# Fitting a helical minibinder to a hydrolase

How can one small protein cover oily side chains while satisfying the charges and hydrogen-bonding groups beside them? That is the problem posed by this site, a patchwork of helices and loops on an alpha/beta superfamily hydrolase from Thermosporothrix. Every structure and binding outcome here is computed, not measured.

Target sequence: MASTMQRLPITGYQGEPVPHKFFCQDHTTEHLAFIFPGQGYTTDHPLLYFSTMLLQHAGADVLCVDYNKRANFETLAPDDVLRCIREDALAASRAALQQRAYKRLTLIGKSLGTIVMSQLFADITFEGTLQAIWLTPVLRDPIFRALLHEKERSLLVIGDKDHYYDARLVQEFQAQTTDQVMLVPGADHSLQLGNDAPGSLRVLAQVMERMDQFLKRA

Starting binder, 67 residues: MKTKKEKLKILFRRMKSSFEQVMEILEEARKNGFSEKERKEAVEKAIQILELMQEIFYDYAEELFEE

The two are predicted to dock like this:
Amino acid sequence: MASTMQRLPITGYQGEPVPHKFFCQDHTTEHLAFIFPGQGYTTDHPLLYFSTMLLQHAGADVLCVDYNKRANFETLAPDDVLRCIREDALAASRAALQQRAYKRLTLIGKSLGTIVMSQLFADITFEGTLQAIWLTPVLRDPIFRALLHEKERSLLVIGDKDHYYDARLVQEFQAQTTDQVMLVPGADHSLQLGNDAPGSLRVLAQVMERMDQFLKRA
Amino acid sequence: MKTKKEKLKILFRRMKSSFEQVMEILEEARKNGFSEKERKEAVEKAIQILELMQEIFYDYAEELFEE
Repeated sequence: MASTMQRLPITGYQGEPVPHKFFCQDHTTEHLAFIFPGQGYTTDHPLLYFSTMLLQHAGADVLCVDYNKRANFETLAPDDVLRCIREDALAASRAALQQRAYKRLTLIGKSLGTIVMSQLFADITFEGTLQAIWLTPVLRDPIFRALLHEKERSLLVIGDKDHYYDARLVQEFQAQTTDQVMLVPGADHSLQLGNDAPGSLRVLAQVMERMDQFLKRA
Repeated sequence: MKTKKEKLKILFRRMKSSFEQVMEILEEARKNGFSEKERKEAVEKAIQILELMQEIFYDYAEELFEE
């Protein structure tokens, strides 16, 4: 299956164009995926680059919402970051959902991107199957925690060396969603084993395999 | 590529602005006229800002100490 990258007319934060990549299948599909990057972790970094490839291979149209590629993004104060990602994600999701009659939506968020995913659960109405993949989530985010009992179609991936890792909060997630946690021993906030390149590549492969299994059970 | 000094200036401005925003949110929530629900929402917003400040601080700390 092949897909082509294109740009959609999306106006977001401060009336500016939303940076994004839209990968559209060359055939009809009912599956749309959104990729929400982190603060400094972009959709070109390994975890999200291969997540995009995995979803394309699974036959989804894929929207990468690259809000962190805005020229001044890394200088925004956190409240302005929260406004930016919310406005960009809403505008981008609405534009992408208009492209086809989708019946299945997959959300993938990395760290900061998990905050916008939690907000989208509150803001969007989608008739169809909704799945979420939470990569290195901000576990203490109040919106995320308020949604724990409503996240039955979720996969959570986090390392035990991640500064957000908290064993109690991970256990709360497991108690409300069956067997949908991948805890990666030794992995940091990028799901890497420090500077161990071969080990980190093996972890990445394992994460991709787990995500593939999760997507196929839908 | 930004220097360490330039990165520290950006970090300082982001943290200062964010601290001011959190203080503003909490001071408004302390005033008369806020409902219990409104106070809860203000606290939740402040927590979101503080969690994101942690993310930003961690990114800069990792870079500074590894170099």

Each step mutates the template, meaning the best design so far. Mutated residues always belong to the binder, which meets the target with two helices.

## Step 1

Problem: Glu55, on helix 2, hydrogen-bonds to target Ser111 and His189, while Tyr60 grazes target Glu74. What do Glu55Phe and Tyr60His do?

Solution: Predicted binding is weaker, and no reliable complex emerges. Phenylalanine cannot make glutamate's hydrogen bonds, a plausible cause, although His60 may contribute.

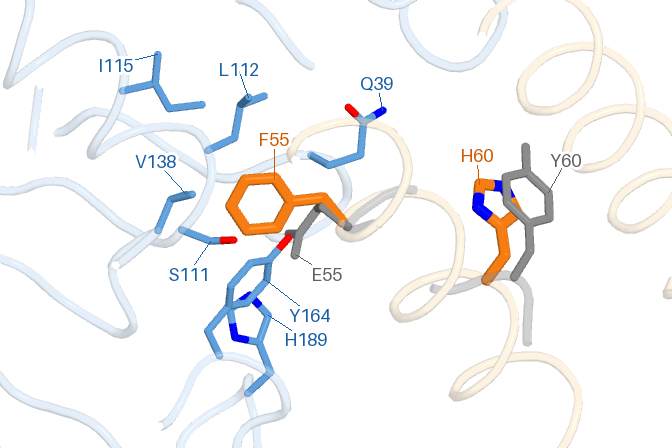
Glu55Phe and Tyr60His, with old side chains gray, new ones orange, and target residues, including Ser111, Tyr164 and His189, blue. Dashes in these pictures mark polar contacts in a single prediction; the text follows the consensus of the predictions, so the two can differ.

## Step 2

Problem: Glu51 lies against target Val138 and Arg140, and Leu52 against target Pro78, Val81 and Leu82. How do Glu51Arg and Leu52Trp fare?

Solution: The pair underperforms in silico, leaving the binder's placement uncertain. Arginine may repel target Arg140, and tryptophan may be too bulky for leucine's hydrophobic patch.

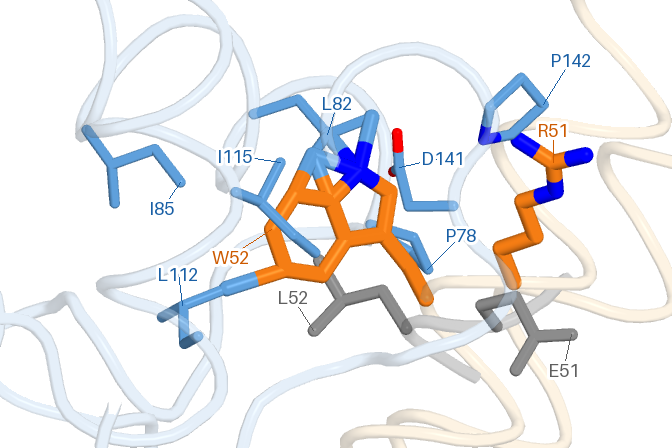
Leu52Trp and Glu51Arg with target Pro78, Leu82, Leu112 and Asp141.

## Step 3

Problem: On helix 2, Glu44 touches target Pro142, and Glu51 has a backbone hydrogen bond with target Tyr164. What follows from Glu44Leu and Glu51Pro?

Solution: A predicted loss follows, without a dependable binding geometry. Proline lacks the amide hydrogen that helices rely on, so it may distort helix 2.

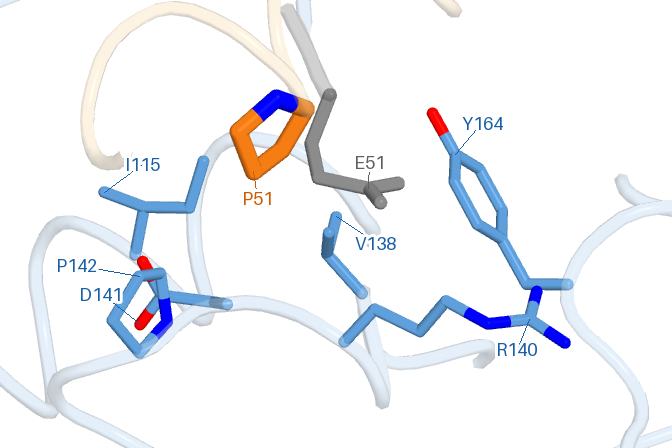
Glu51Pro with target Val138, Arg140 and Tyr164.

## Step 4

Problem: Arg14, on helix 1, hydrogen-bonds to the backbone of target Glu74 and Leu76. Ile47, on helix 2, rests on target Pro142. What about Arg14Pro with Ile47Ala?

Solution: Predicted binding weakens, and the contacts cannot be assigned with confidence. Proline cannot donate those hydrogen bonds and may bend the helix, while alanine offers less packing surface.

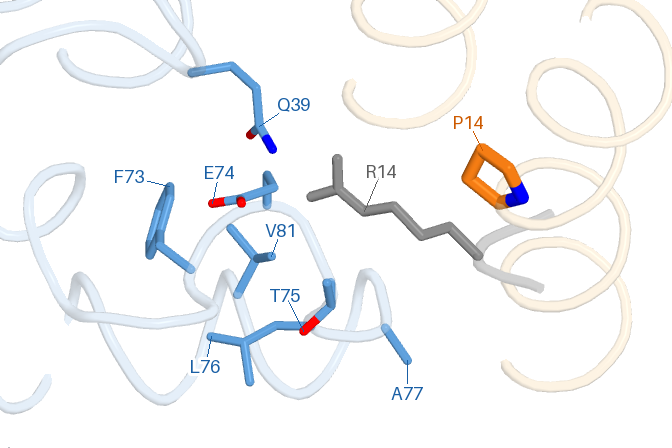
Arg14Pro with target Glu74, Thr75 and Leu76.

## Step 5

Problem: Arg14 also leans on target Glu74 and Thr75, and Glu55 on target Gln39 and Tyr164. What is the effect of Arg14Lys and Glu55Tyr?

Solution: The variant underperforms in silico and finds no convincing position. Both replacements can form hydrogen bonds, but lysine's shorter reach or tyrosine's bulky ring may misplace them.

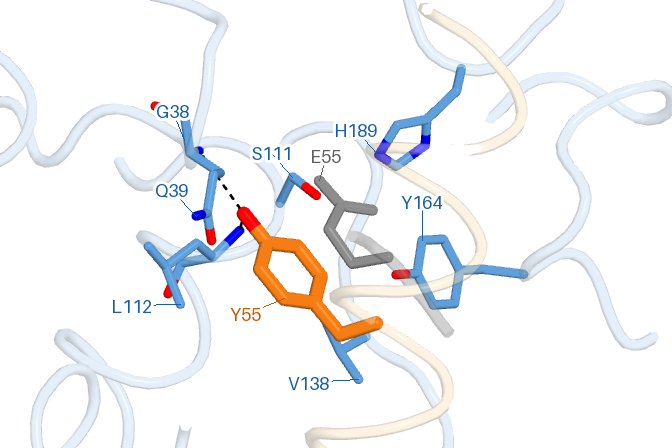
Glu55Tyr with target Gln39, Ser111, Tyr164 and His189.

## Step 6

Problem: Ser18, on helix 1, sits against target Pro78, while Glu62, on helix 2, has no consistent partner. What happens with Ser18Ala and Glu62Lys?

Solution: This is a predicted gain, and the variant becomes the template. Ala18 stays on target Pro78, and Lys62 brushes target Ser190. Binder Tyr58 now reaches target His189, and binder Asp59 hydrogen-bonds to the backbone of target Gly40. Alanine may steady the helix and suit the nonpolar proline ring, but the charge reversal could matter as much.

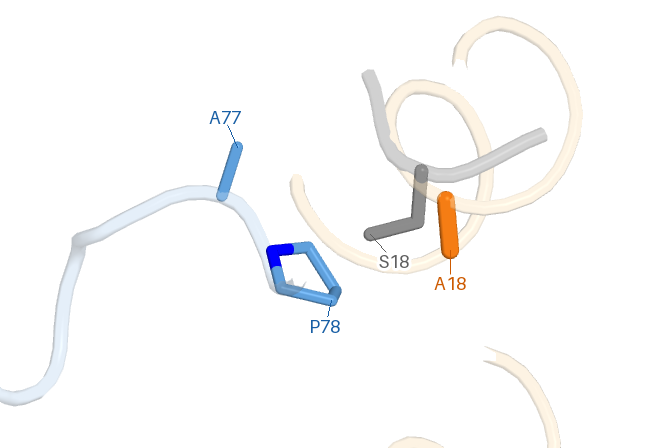
Ser18Ala with target Ala77 and Pro78.

## Step 7

Problem: Ile10, on helix 1, touches target Thr75, and Gln48, on helix 2, hydrogen-bonds to target Asp141. How do Ile10Leu and Gln48Leu compare with the template?

Solution: Predicted binding is weaker. Leu10 contacts target Glu74 and Thr75, and Leu48 contacts target Ile115 and Asp141. Binder Arg14 loses target Thr75, and binder Glu55 loses target Gln39. Placing leucine against a charged aspartate, without the hydrogen bond, may cost more than the added packing returns.

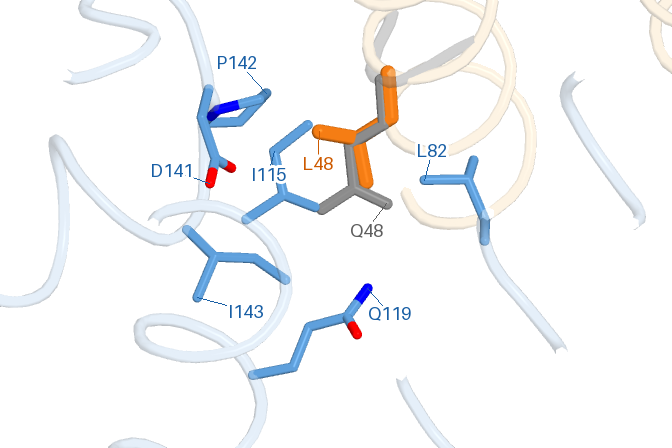
Gln48Leu with target Leu82, Ile115 and Asp141.

## Step 8

Problem: In the template, Glu51 forms a salt bridge with target Arg140, and Tyr58 lies against target His163 and His189. What comes of Glu51Asp and Tyr58Phe?

Solution: They bring a predicted loss, with no trustworthy arrangement of the complex. Aspartate keeps the charge but is shorter and less comfortable in a helix, which may spoil the packing. The missing tyrosine hydroxyl could also count.

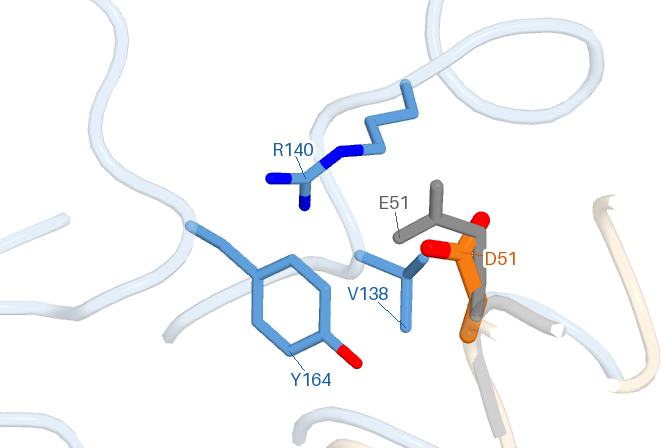
Glu51Asp with target Val138, Arg140 and Tyr164.

## Step 9

Problem: Arg14 bonds to the target backbone, Gln48 bonds to target Asp141, and Leu52 covers target Pro78, Val81 and Leu82. What do Arg14Gln, Gln48Leu and Leu52Val do together?

Solution: The trio outperforms the template in silico and replaces it. Gln14 preserves the backbone hydrogen bonds, Val52 covers the same patch, and Leu48 meets target Leu82 and Ile115. Binder Glu51 and Glu55 gain hydrogen bonds to target Tyr164, although Glu55 gives up target Gln39 and Ser111, and binder Gln21 loses its bond to the backbone of target Asp79.

Gln48Leu also appeared in step 7, so its company matters. Perhaps the smaller valine lets Leu48 settle among hydrophobic neighbors, but no single mutation can take the credit.

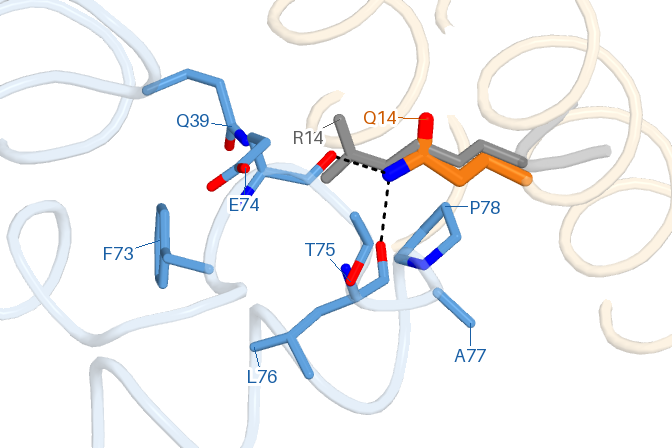
Arg14Gln with target Glu74, Thr75 and Leu76.

## Step 10

Problem: Leu48 rests on target Leu82 and Ile115, and Tyr58 on target His163 and His189. How does the design respond to Leu48Met and Tyr58His?

Solution: Predicted binding is much weaker. Met48 keeps leucine's partners and adds target Ile143, while His58 retains only target His163. The smaller ring may cover the histidines poorly, and flexible methionine may be costlier to hold still, but these modest contact changes hardly explain so large a drop.

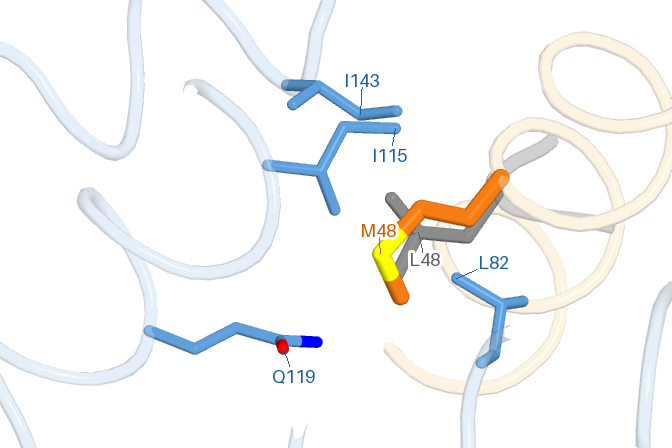
Leu48Met with target Leu82, Ile115 and Ile143.

## Step 11

Problem: On helix 1, Ile10 touches target Thr75, whereas Phe19 and Leu26 make no lasting target contact. What results from Ile10Leu, Phe19Glu and Leu26Lys?

Solution: The result is a large predicted loss, with the binding mode unresolved. Charges replacing hydrophobic side chains may disrupt the packing between the binder's own helices. Ile10Leu, shared with step 7, may also be a liability.

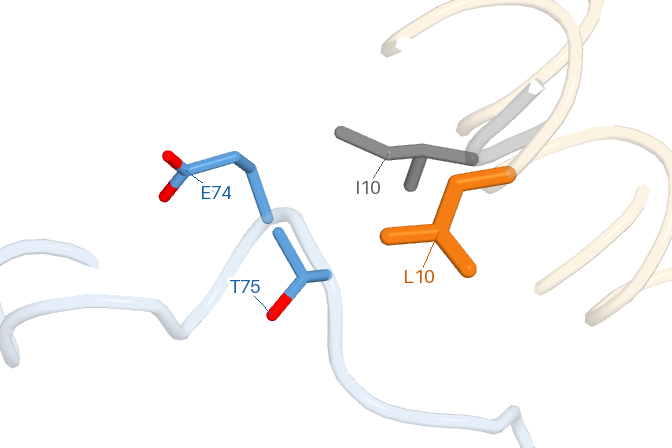
Ile10Leu with target Glu74 and Thr75, the variant superimposed on the template's pose.

## Step 12

Problem: Along helix 2, Ile49 touches target Asp79, Ile56 and Asp59 touch target Gln39, and Asp59 bonds to target Gly40. What about Ile49Thr, Ile56Thr and Asp59Gln?

Solution: This variant underperforms badly in silico and cannot be placed reliably. The threonines remove hydrophobic surface and may loosen the helix, while glutamine may not reproduce aspartate's hydrogen bond.

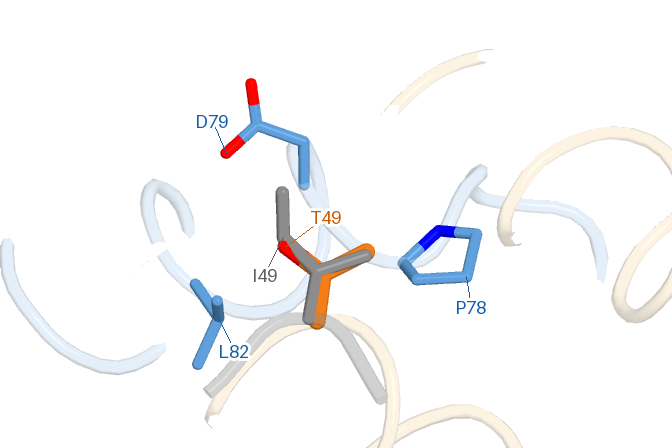
Ile49Thr with target Pro78, Asp79 and Leu82.

## Step 13

Problem: Gln21, on helix 1, and Ile49 both contact target Asp79, while Leu48 contacts target Leu82 and Ile115. Where do Gln21His, Leu48Met and Ile49Ala lead?

Solution: Predicted binding is far weaker, and no clear interface forms. Alanine may leave a gap where isoleucine sat. Methionine again accompanies a large loss, though its own effect is not isolated.

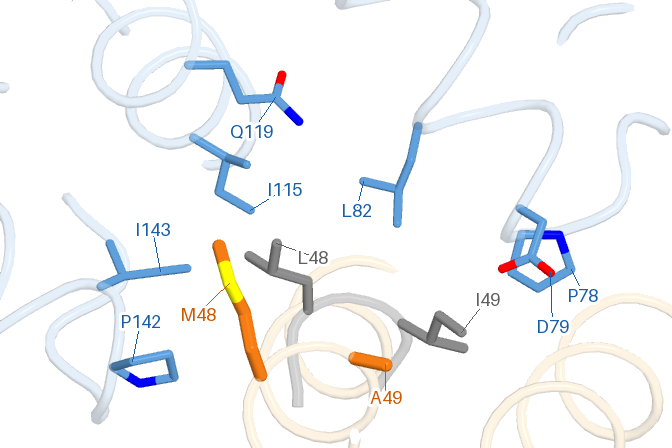
Leu48Met and Ile49Ala with target Asp79, Leu82 and Ile115.

## Step 14

Problem: Leu48 and Val52 share target Leu82, and Asp59 bonds to the backbone of target Gly40. How do Leu48Glu, Val52Ile and Asp59Ile perform?

Solution: They produce a large predicted loss, and the binder's orientation is in doubt. Glutamate probably fares poorly among hydrophobic residues near target Asp141, and the Ile59 side chain cannot hydrogen-bond.

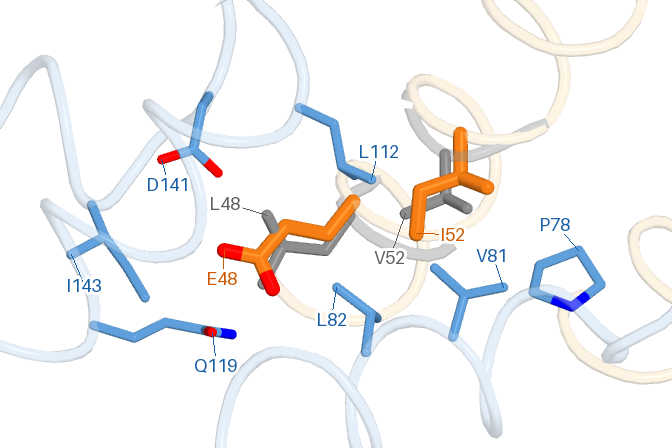
Val52Ile and Leu48Glu with target Pro78, Val81, Leu82 and Asp141.

## Step 15

Problem: Lys31, on helix 1, has no regular target partner. Glu51 lies on target Val138 and Arg140 and bonds to target Tyr164. What do Lys31Glu and Glu51Leu change?

Solution: Predicted binding is stronger, and both mutations are kept. Leu51 stays on target Val138 and Arg140 without the hydrogen bond, and Glu31 remains unpartnered. Binder Val52 gains target Leu112 and binder Glu55 gains target Val138, while binder Leu48 loses target Ile115. Packing may matter more than charge at position 51, although an indirect effect of Glu31 is possible.

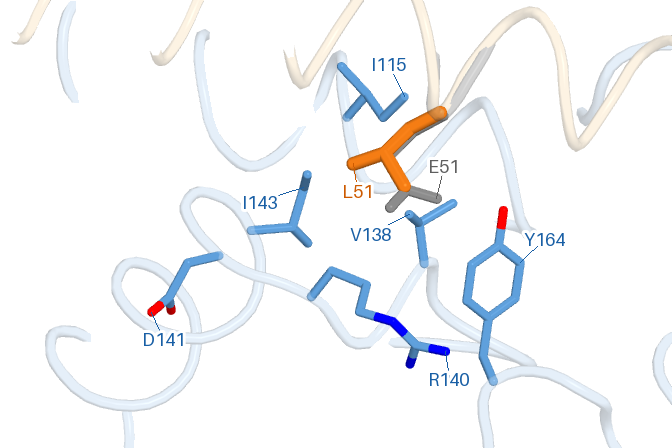
Glu51Leu with target Val138, Arg140 and Tyr164.

## What the target asks of a binder

The design from step 15 is the best overall and far outperforms the start in silico. It carries Arg14Gln, Ser18Ala, Lys31Glu, Gln48Leu, Glu51Leu, Leu52Val and Glu62Lys.

Final sequence: MKTKKEKLKILFRQMKSAFEQVMEILEEARENGFSEKERKEAVEKAILILLVMQEIFYDYAKELFEE

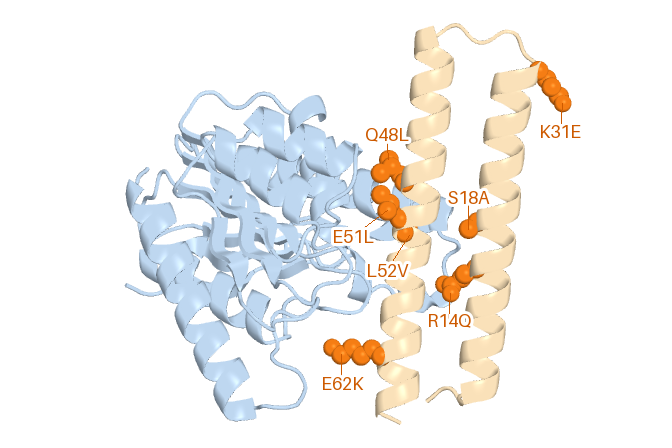
The final complex, with the target pale blue, the binder pale orange, and side chains that differ from the start as orange spheres.

Helix 2 carries most of this confidently predicted interface. Because the mutations came in groups, preferences at single positions remain inferences. The predictions favor medium-sized aliphatic side chains at binder positions 48, 49, 51 and 52, covering target Pro78, Val81, Leu82, Leu112, Val138 and Pro142.

Farther along, they favor polar partners for the target's loops: binder Glu55 for target Tyr164 and His189, binder Asp59 for the backbone of target Gly40, and binder Lys62 for target Ser190. Binder Tyr58 adds an aromatic ring against target His163 and His189. On helix 1, they favor a hydrogen-bond donor such as Gln14 for the backbone of target Glu74 and Leu76, and a small residue such as Ala18 against target Pro78.

The predictions disfavor designs with proline inside a helix, bulky rings at binder positions 52 or 55, methionine or glutamate at 48, smaller side chains at 49 or 58, or charges in place of the hydrophobic residues that probably hold the binder together.